The target was a PLAT domain-containing protein from Acanthomorphata.

Target sequence: MFKYQLQVTTGQQSFGGTYDYVFLTLIGKEGESERTELKTCFGFRAGTVKDFTVKTTSSLGELLLIRVEKDPFLVFPEDEWYCSTIVVRTEGGEVLVFPCYRWICRGDKVELRGGRGRSNSLYFLNHILS

Starting minibinder sequence: NNARDLRLFRQFLKDLVRNYTPDEAEESLARFQHTFARSDGKNKDFYRGFAEIIEEGWRNLARKRAALGQ

Predicted starting complex, target first:
């Protein structure tokens, strides 16, 4: 079982949060994770950072992309989600930053390209690690 | 059916107001109201039960703020 620590930042835009279900797939050189719900008690609020753990049964190798999807909450009208960034830390200590900076709608399959963390990204990751 | 979703939403909002700070709960309730305000009037009867539950949420928040001296 391989673990990935995620820090998901919702932008501060007015009504940028969502109560829809958010799913994430990790895409590596050696394979993809299963589509995993980022479970919350009360959704993603604007201007907040939420922490998650994603597990895989096998190594994915070098992470290349993540895929983000959003599914309906009950029979509610859609609420669009402004995702700013998703930061991933591997068990080996590698930090990858996946900028998003866009509105995500139901049915979208948003694939984000990542890169190694910078000093300001390490500030966020120190919070996750503590 | 609609009755099941109304029961689930009512419990969800009760739990939200109970567990969030008053400010967090206020933001969440405003978000739900905004979501329904964007629905056109054609769906008004369909969503009326959900709107009533949101109003219950606001009353519960007001009681919580009063109990906290806010």
């Amino acid at each position: 079982m391989f673990k990935y620590q995620l820090q998901v930042t919702t932008g501060q835009q007015s009504f940028g949060g969502t109560y829809d279900y958010v799913f994430l797939t990790l895409i590596g050189k050696e394979g993809e994770s299963e589509r995993t719900e980022l479970k919350t008690c009360f959704g993603f609020r604007a201007g907040t950072v939420k922490d998650f753990t994603v597990k895989t049964t096998s190594s994915l190798g070098e992470l290349l992309l993540i895929r983000v999807e959003k599914d309906p909450f009950l029979v509610f009208p859609e609420d669009e989600w402004y995702c700013s960034t998703i930061v991933v830390r591997t068990e080996g200590g590698e930090v990858l930053v996946f900028p998003c900076y866009r509105w995500i709608c139901r049915g979208d399959k948003v694939e984000l390209r990542g890169g190694r963390g910078r000093s300001n990204s390490l500030y966020f990751l120190n919070h996750i690690l503590s | 059916n609609n009755a099941r979703d109304l029961r689930l939403f009512r419990q969800f909002l009760k739990d939200l107001v109970r567990n969030y700070t008053p400010d967090e709960a206020e933001e969440s309730l405003a978000r739900f109201q905004h979501t329904f305000a964007r629905s056109d009037g054609k769906n008004k009867d369909f969503y009326r039960g959900f709107a009533e539950i949101i109003e219950e949420g606001w009353r519960n928040l007001a009681r919580k703020r009063a109990a906290l001296g806010q």

All structures and binding changes came from a computational model's assessment of each variant's interface, not from measurement.

The L16→I/Y20→D variant was expected to weaken the complex with the target. In the starting binder, L16 in helix 1 lay against the target's F42, while Y20, in the following loop, touched both F42 and R45 of the target and hydrogen-bonded to the arginine. The variant could not be placed on the target with confidence, so its new contacts were unknown. A β-branched isoleucine may have suited the helix less well, or the short aspartate may have given up too much of the tyrosine's reach, but the two effects could not be separated. The starting design remained the running best.

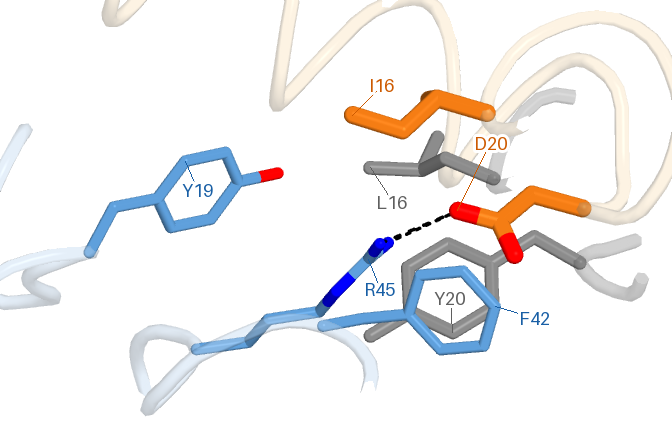
The binder's L16→I/Y20→D substitutions, with old side chains in gray, new ones in orange and target residues Y19, F42 and R45 in blue. In every panel, a dashed line is a polar contact in that particular model; the text goes by what most predictions agree on, which may be fewer bonds.

Against the running best, the Y20→E variant won on predicted affinity. Glutamate in the binder's loop preserved the contact with target F42 and replaced the tyrosine's hydrogen bond to target R45 with a salt bridge. Nearby, binder E24 exchanged its own salt bridge to R45 for a backbone hydrogen bond, and binder E27 came into contact with the same arginine. Farther away, binder F9 gained target F73, while binder F36 lost target F76 and P77. Glutamate probably suited the site because its methylene groups could rest against an aromatic ring while its carboxylate reached the positive charge. The substitution was carried forward.

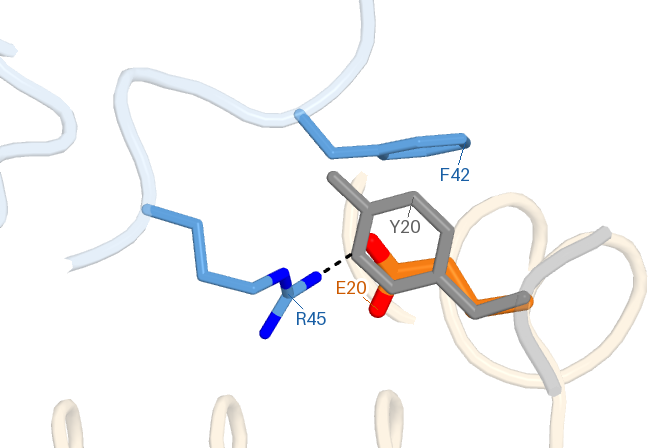
The binder's Y20→E substitution, shown with target residues F42 and R45.

Judged against the running best, the F9→V/E20→D variant's modelled hold on the target was looser. Before the change, F9 in the binder's helix 1 had nestled among the target's F73, L74 and F76, and binder E20 had paired with target R45. No reliable arrangement of the new complex emerged. Both substitutions shortened a side chain, so valine may have underfilled the hydrophobic patch and aspartate may have fallen short of the arginine. Aspartate at position 20 had now appeared in two losing variants, but never alone, which left its share of the loss uncertain. Neither substitution was kept.

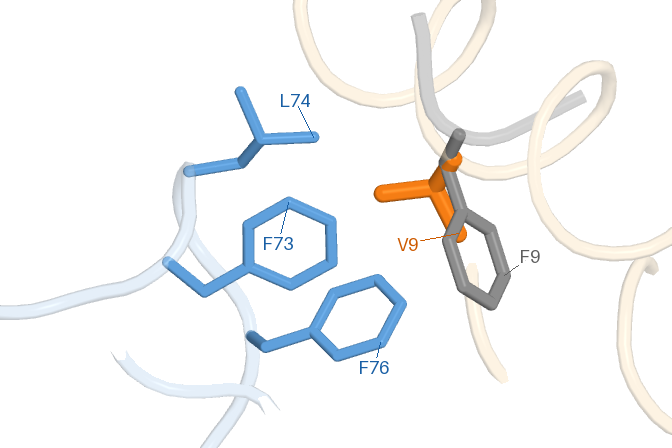
The binder's F9→V substitution, shown with target residues F73, L74 and F76.

The R31→H variant showed greatly improved binding to the target in the prediction. In the binder's helix 2, R31 had hydrogen-bonded to the target backbone at F15, G17 and E80 and had leaned against F15, Y19 and D79. Histidine gave up those backbone bonds, settled against the target's F15, G17 and Y19, and formed a hydrogen bond to D79. Binder F36 also regained target F76 and P77, although binder T35 and I54 lost touch with F76. A compact ring plausibly fitted this aromatic surface better than a long, flexible arginine, with less freedom to lose on binding and a polar nitrogen still available for the aspartate. This variant became the running best.

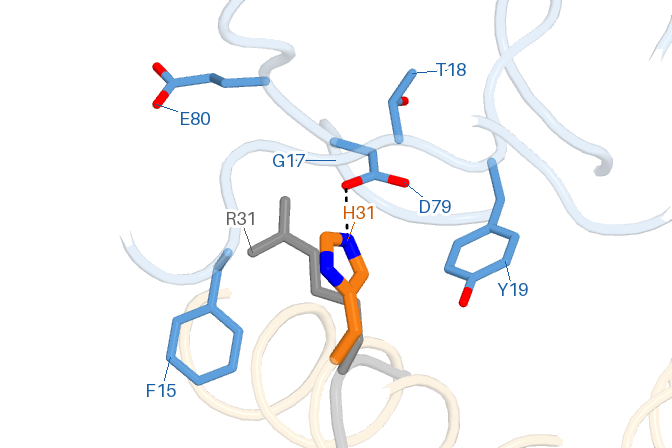
The binder's R31→H substitution, shown with target residues F15, G17, T18, Y19, D79 and E80.

N19→E was expected to leave the complex with the target essentially unchanged. At this position in the binder's helix 1, asparagine and glutamate both rested against target F42, and the added charge found no partner on the target. The contact apparently depended little on which polar group ended the side chain. N19 was retained.

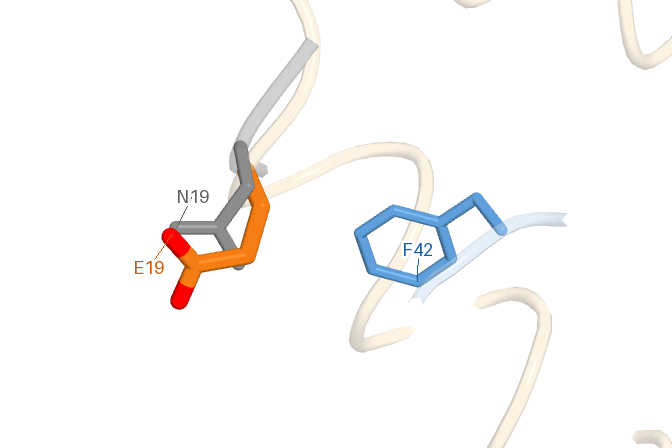
The binder's N19→E substitution, shown with target residue F42.

Against the running best, the F9→Y variant lost on computed affinity. The phenylalanine in the binder's helix 1 had touched target F73 and F76. Tyrosine kept these neighbours, added L74 and hydrogen-bonded to the backbone of F73 and F76. Elsewhere, binder T35 reached target F76, but binder D5 lost target L74, and both D5 and binder Y47 lost their hydrogen bonds to the backbone of target V75. The new bonds may not have repaid the cost of taking a hydroxyl out of water and fitting it into a hydrophobic patch. F9 stayed in place.

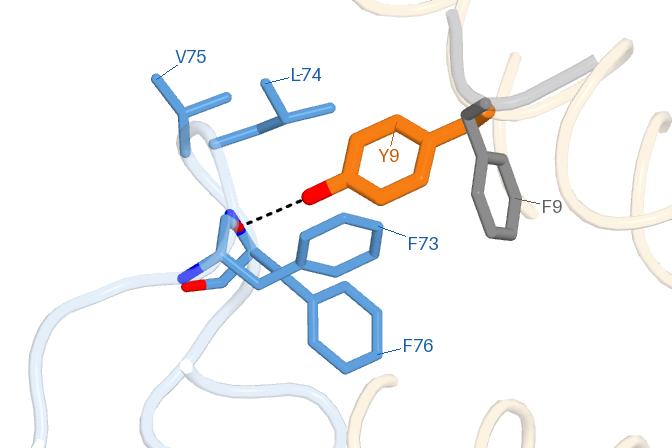
The binder's F9→Y substitution, shown with target residues F73, L74, V75 and F76.

Judged against the running best, the F36→L/F46→V variant's predicted hold on the target was firmer. Leucine in the binder's helix 2 met target F76 and P77, and valine in helix 3 met target V75, just as the phenylalanines had done. The hydrogen bond from binder Y47 to the backbone of target V75 disappeared, so the contacts did not explain the gain. Smaller aliphatic groups may have let the helices sit more comfortably around this target loop, but neither substitution could be credited separately. Both were carried forward.

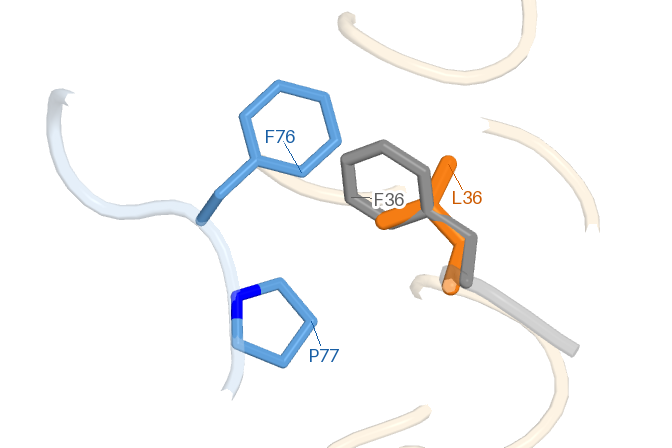
The binder's F36→L substitution, shown with target residues F76 and P77.

The Y47→K variant showed about the same predicted binding to the target as the running best. Tyrosine in the binder's helix 3 had lain against target P77, whereas lysine only grazed it. The salt bridge between binder R38 and target E80 was also lost, as was the contact between binder V46 and target V75, while binder T35 gained target D79. Aromatic rings often pair well with proline, but this pairing seemed dispensable. With no advantage to the change, Y47 was kept.

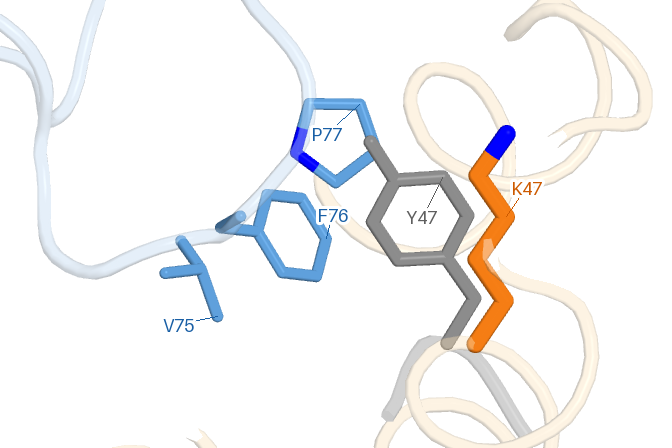
The binder's Y47→K substitution, shown with target residues V75, F76 and P77.

H34→Y was expected to make little difference to the strength of the complex. Both histidine and tyrosine, projecting from the binder's helix 2, contacted target F15, and the rest of the interface was undisturbed. Either ring apparently supplied enough flat surface for the phenylalanine. The running best retained H34.

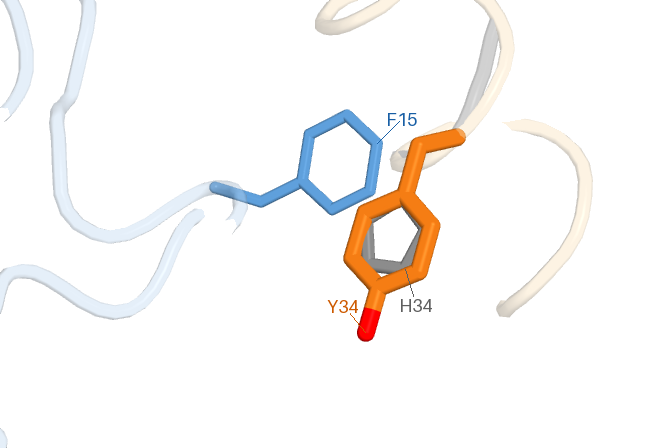
The binder's H34→Y substitution, shown with target residue F15.

Against the running best, the F32→V variant roughly tied on modelled affinity. F32 in the binder's helix 2 had spanned the target's Y19, F73 and F76, and valine reached only Y19 and F76. Binder L36, V46 and Y47 lost their respective contacts with target F76, V75 and P77. In exchange, binder L16 met target Y19, and binder T35 touched and hydrogen-bonded to target D79. The interface seemed to accommodate the smaller side chain by redistributing its contacts. The substitution was not adopted.

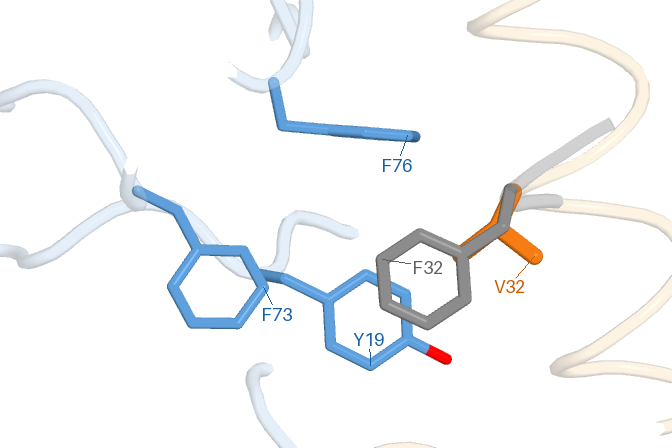
The binder's F32→V substitution, shown with target residues Y19, F73 and F76.

Judged against the running best, the E27→L variant's computed hold on the target was neither firmer nor looser. E27 in the binder's helix 2 had formed a salt bridge with target R45, which leucine scarcely brushed. The bridge between binder R38 and target E80 also opened, and binder T35 gained target D79. Because binder E20 still paired with R45, a further acidic partner may have been largely redundant. E27 remained.

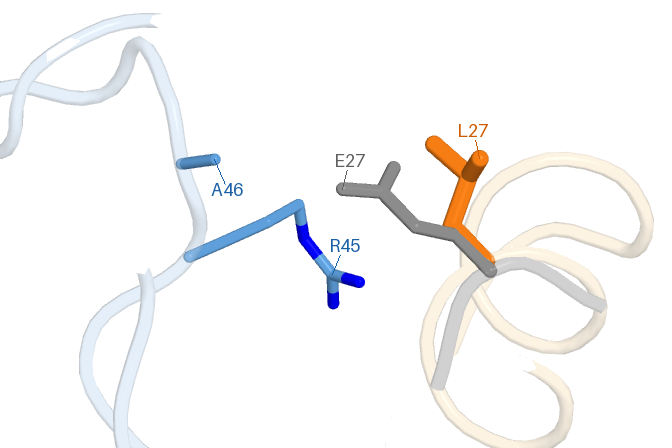
The binder's E27→L substitution, shown with target residues R45 and A46.

The F50→L variant showed essentially unchanged binding to the target in the model. Leucine in the binder's helix 3 covered target V75 and F76, as phenylalanine had, and no other contact changed. This suggested that the site called for a hydrophobic surface without requiring an aromatic one. The running best kept F50.

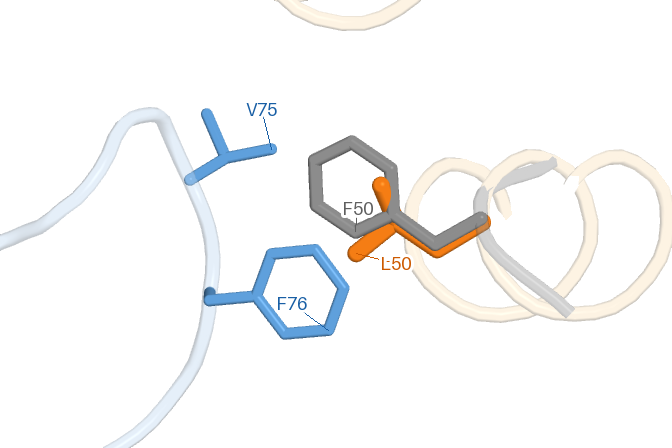
The binder's F50→L substitution, shown with target residues V75 and F76.

A30→D/F32→Y was expected to weaken the complex with the target severely. Both positions lay in the binder's helix 2. Residue 30 made only glancing contact with target F15 before and after, and Y32 had the same target neighbours as F32, namely Y19, F73 and F76. Binder T35 gained target D79 and binder R38 lost its salt bridge to target E80, but those shifts had also occurred in neutral variants, so the contacts did not account for the loss.

One possibility was that the tyrosine placed an unsatisfied hydroxyl among aromatic rings, at a site that had accepted the smaller, nonpolar valine. Another was that aspartate, a much poorer helix former than alanine, unsettled helix 2. Neither substitution was tested alone, and both were discarded.

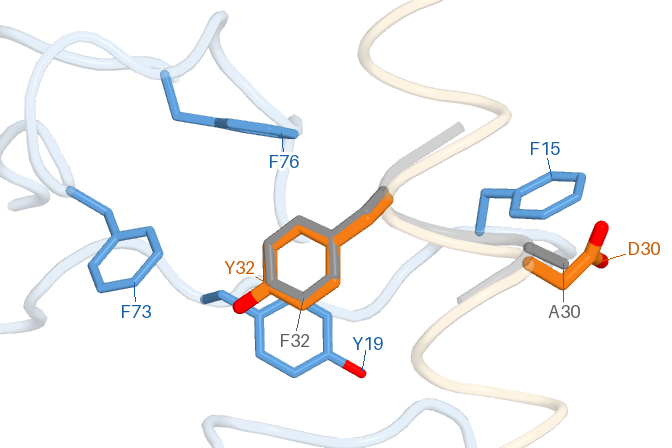
The binder's A30→D/F32→Y substitutions, shown with target residues F15, Y19, F73 and F76.

Against the running best, the F12→Y variant came out about level on predicted affinity. From the binder's helix 1, either ring bridged the target's Y19, F42 and F73. In contrast to position 9, the added hydroxyl left the surrounding contacts intact, perhaps because it could remain exposed to water. F12 was retained.

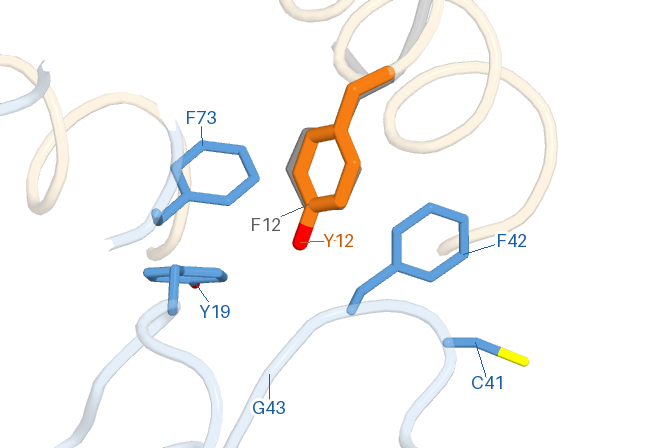
The binder's F12→Y substitution, shown with target residues Y19, C41, F42, G43 and F73.

Compared with the running best, the D5→P variant was predicted to hold the target about as firmly. D5, early in the binder's helix 1, had touched target L74 and V75 and hydrogen-bonded to the V75 backbone. Proline kept only the nonpolar contact with V75. It is often tolerated in the first turn of a helix, and the tie suggested that the lost hydrogen bond had contributed little. The substitution was not carried forward.

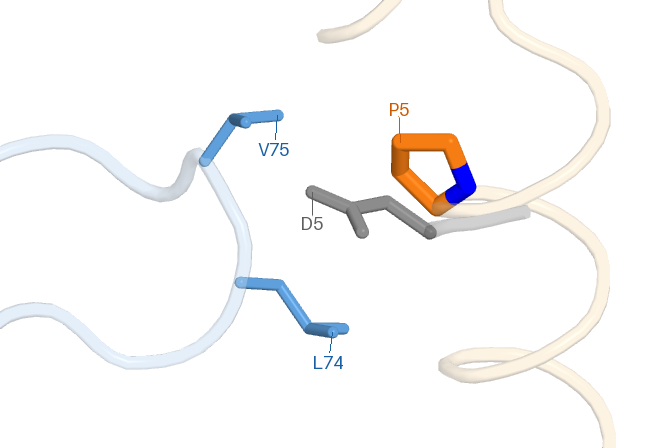
The binder's D5→P substitution, shown with target residues L74 and V75.

The E26→R variant showed no appreciable change in computed binding to the target. Neither side chain at this position in the binder's helix 2 made a lasting contact with the target, which probably explained why even a reversal of charge was tolerated. E26 stayed.

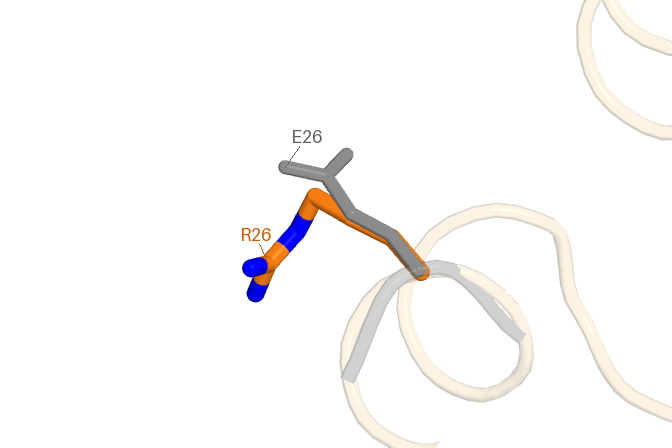
The binder's E26→R substitution, with no target residue near enough to be drawn.

The best design overall carried Y20→E/R31→H/F36→L/F46→V. It ranked far above the starting design in predicted binding, and its interface was modelled with confidence.

Final minibinder sequence: NNARDLRLFRQFLKDLVRNETPDEAEESLAHFQHTLARSDGKNKDVYRGFAEIIEEGWRNLARKRAALGQ

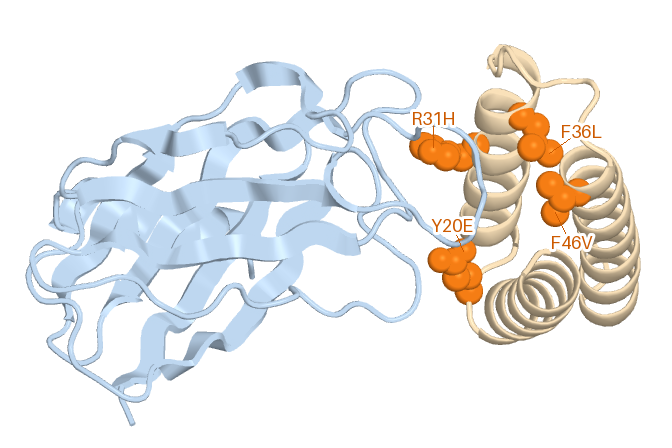
The whole final complex, with the target in pale blue, the binder in pale orange and the side chains that differ from the start as orange spheres.

Taken together, the predictions favored a binder that covered the target's exposed hydrophobic loops with nonpolar side chains and supplied well-placed polar partners for target R45 and D79. The clearest preferences in the binder were histidine at position 31, lying against target F15, G17 and Y19 while bonding to D79, and glutamate at position 20, touching target F42 while pairing with R45. Along the target loop from F73 to P77, they favored phenylalanine at binder position 9 and, as a pair, leucine at 36 and valine at 46.

Other binder contacts allowed more latitude: phenylalanine or tyrosine at 12, histidine or tyrosine at 34, phenylalanine or valine at 32, and phenylalanine or leucine at 50. The substitutions tried at 5, 19, 26, 27 and 47 made little difference. The predictions argued against tyrosine at 9 and against a return to tyrosine at 20 or arginine at 31. They also disfavored aspartate at 20 combined with either isoleucine at 16 or valine at 9 and, strongly, aspartate at 30 combined with tyrosine at 32.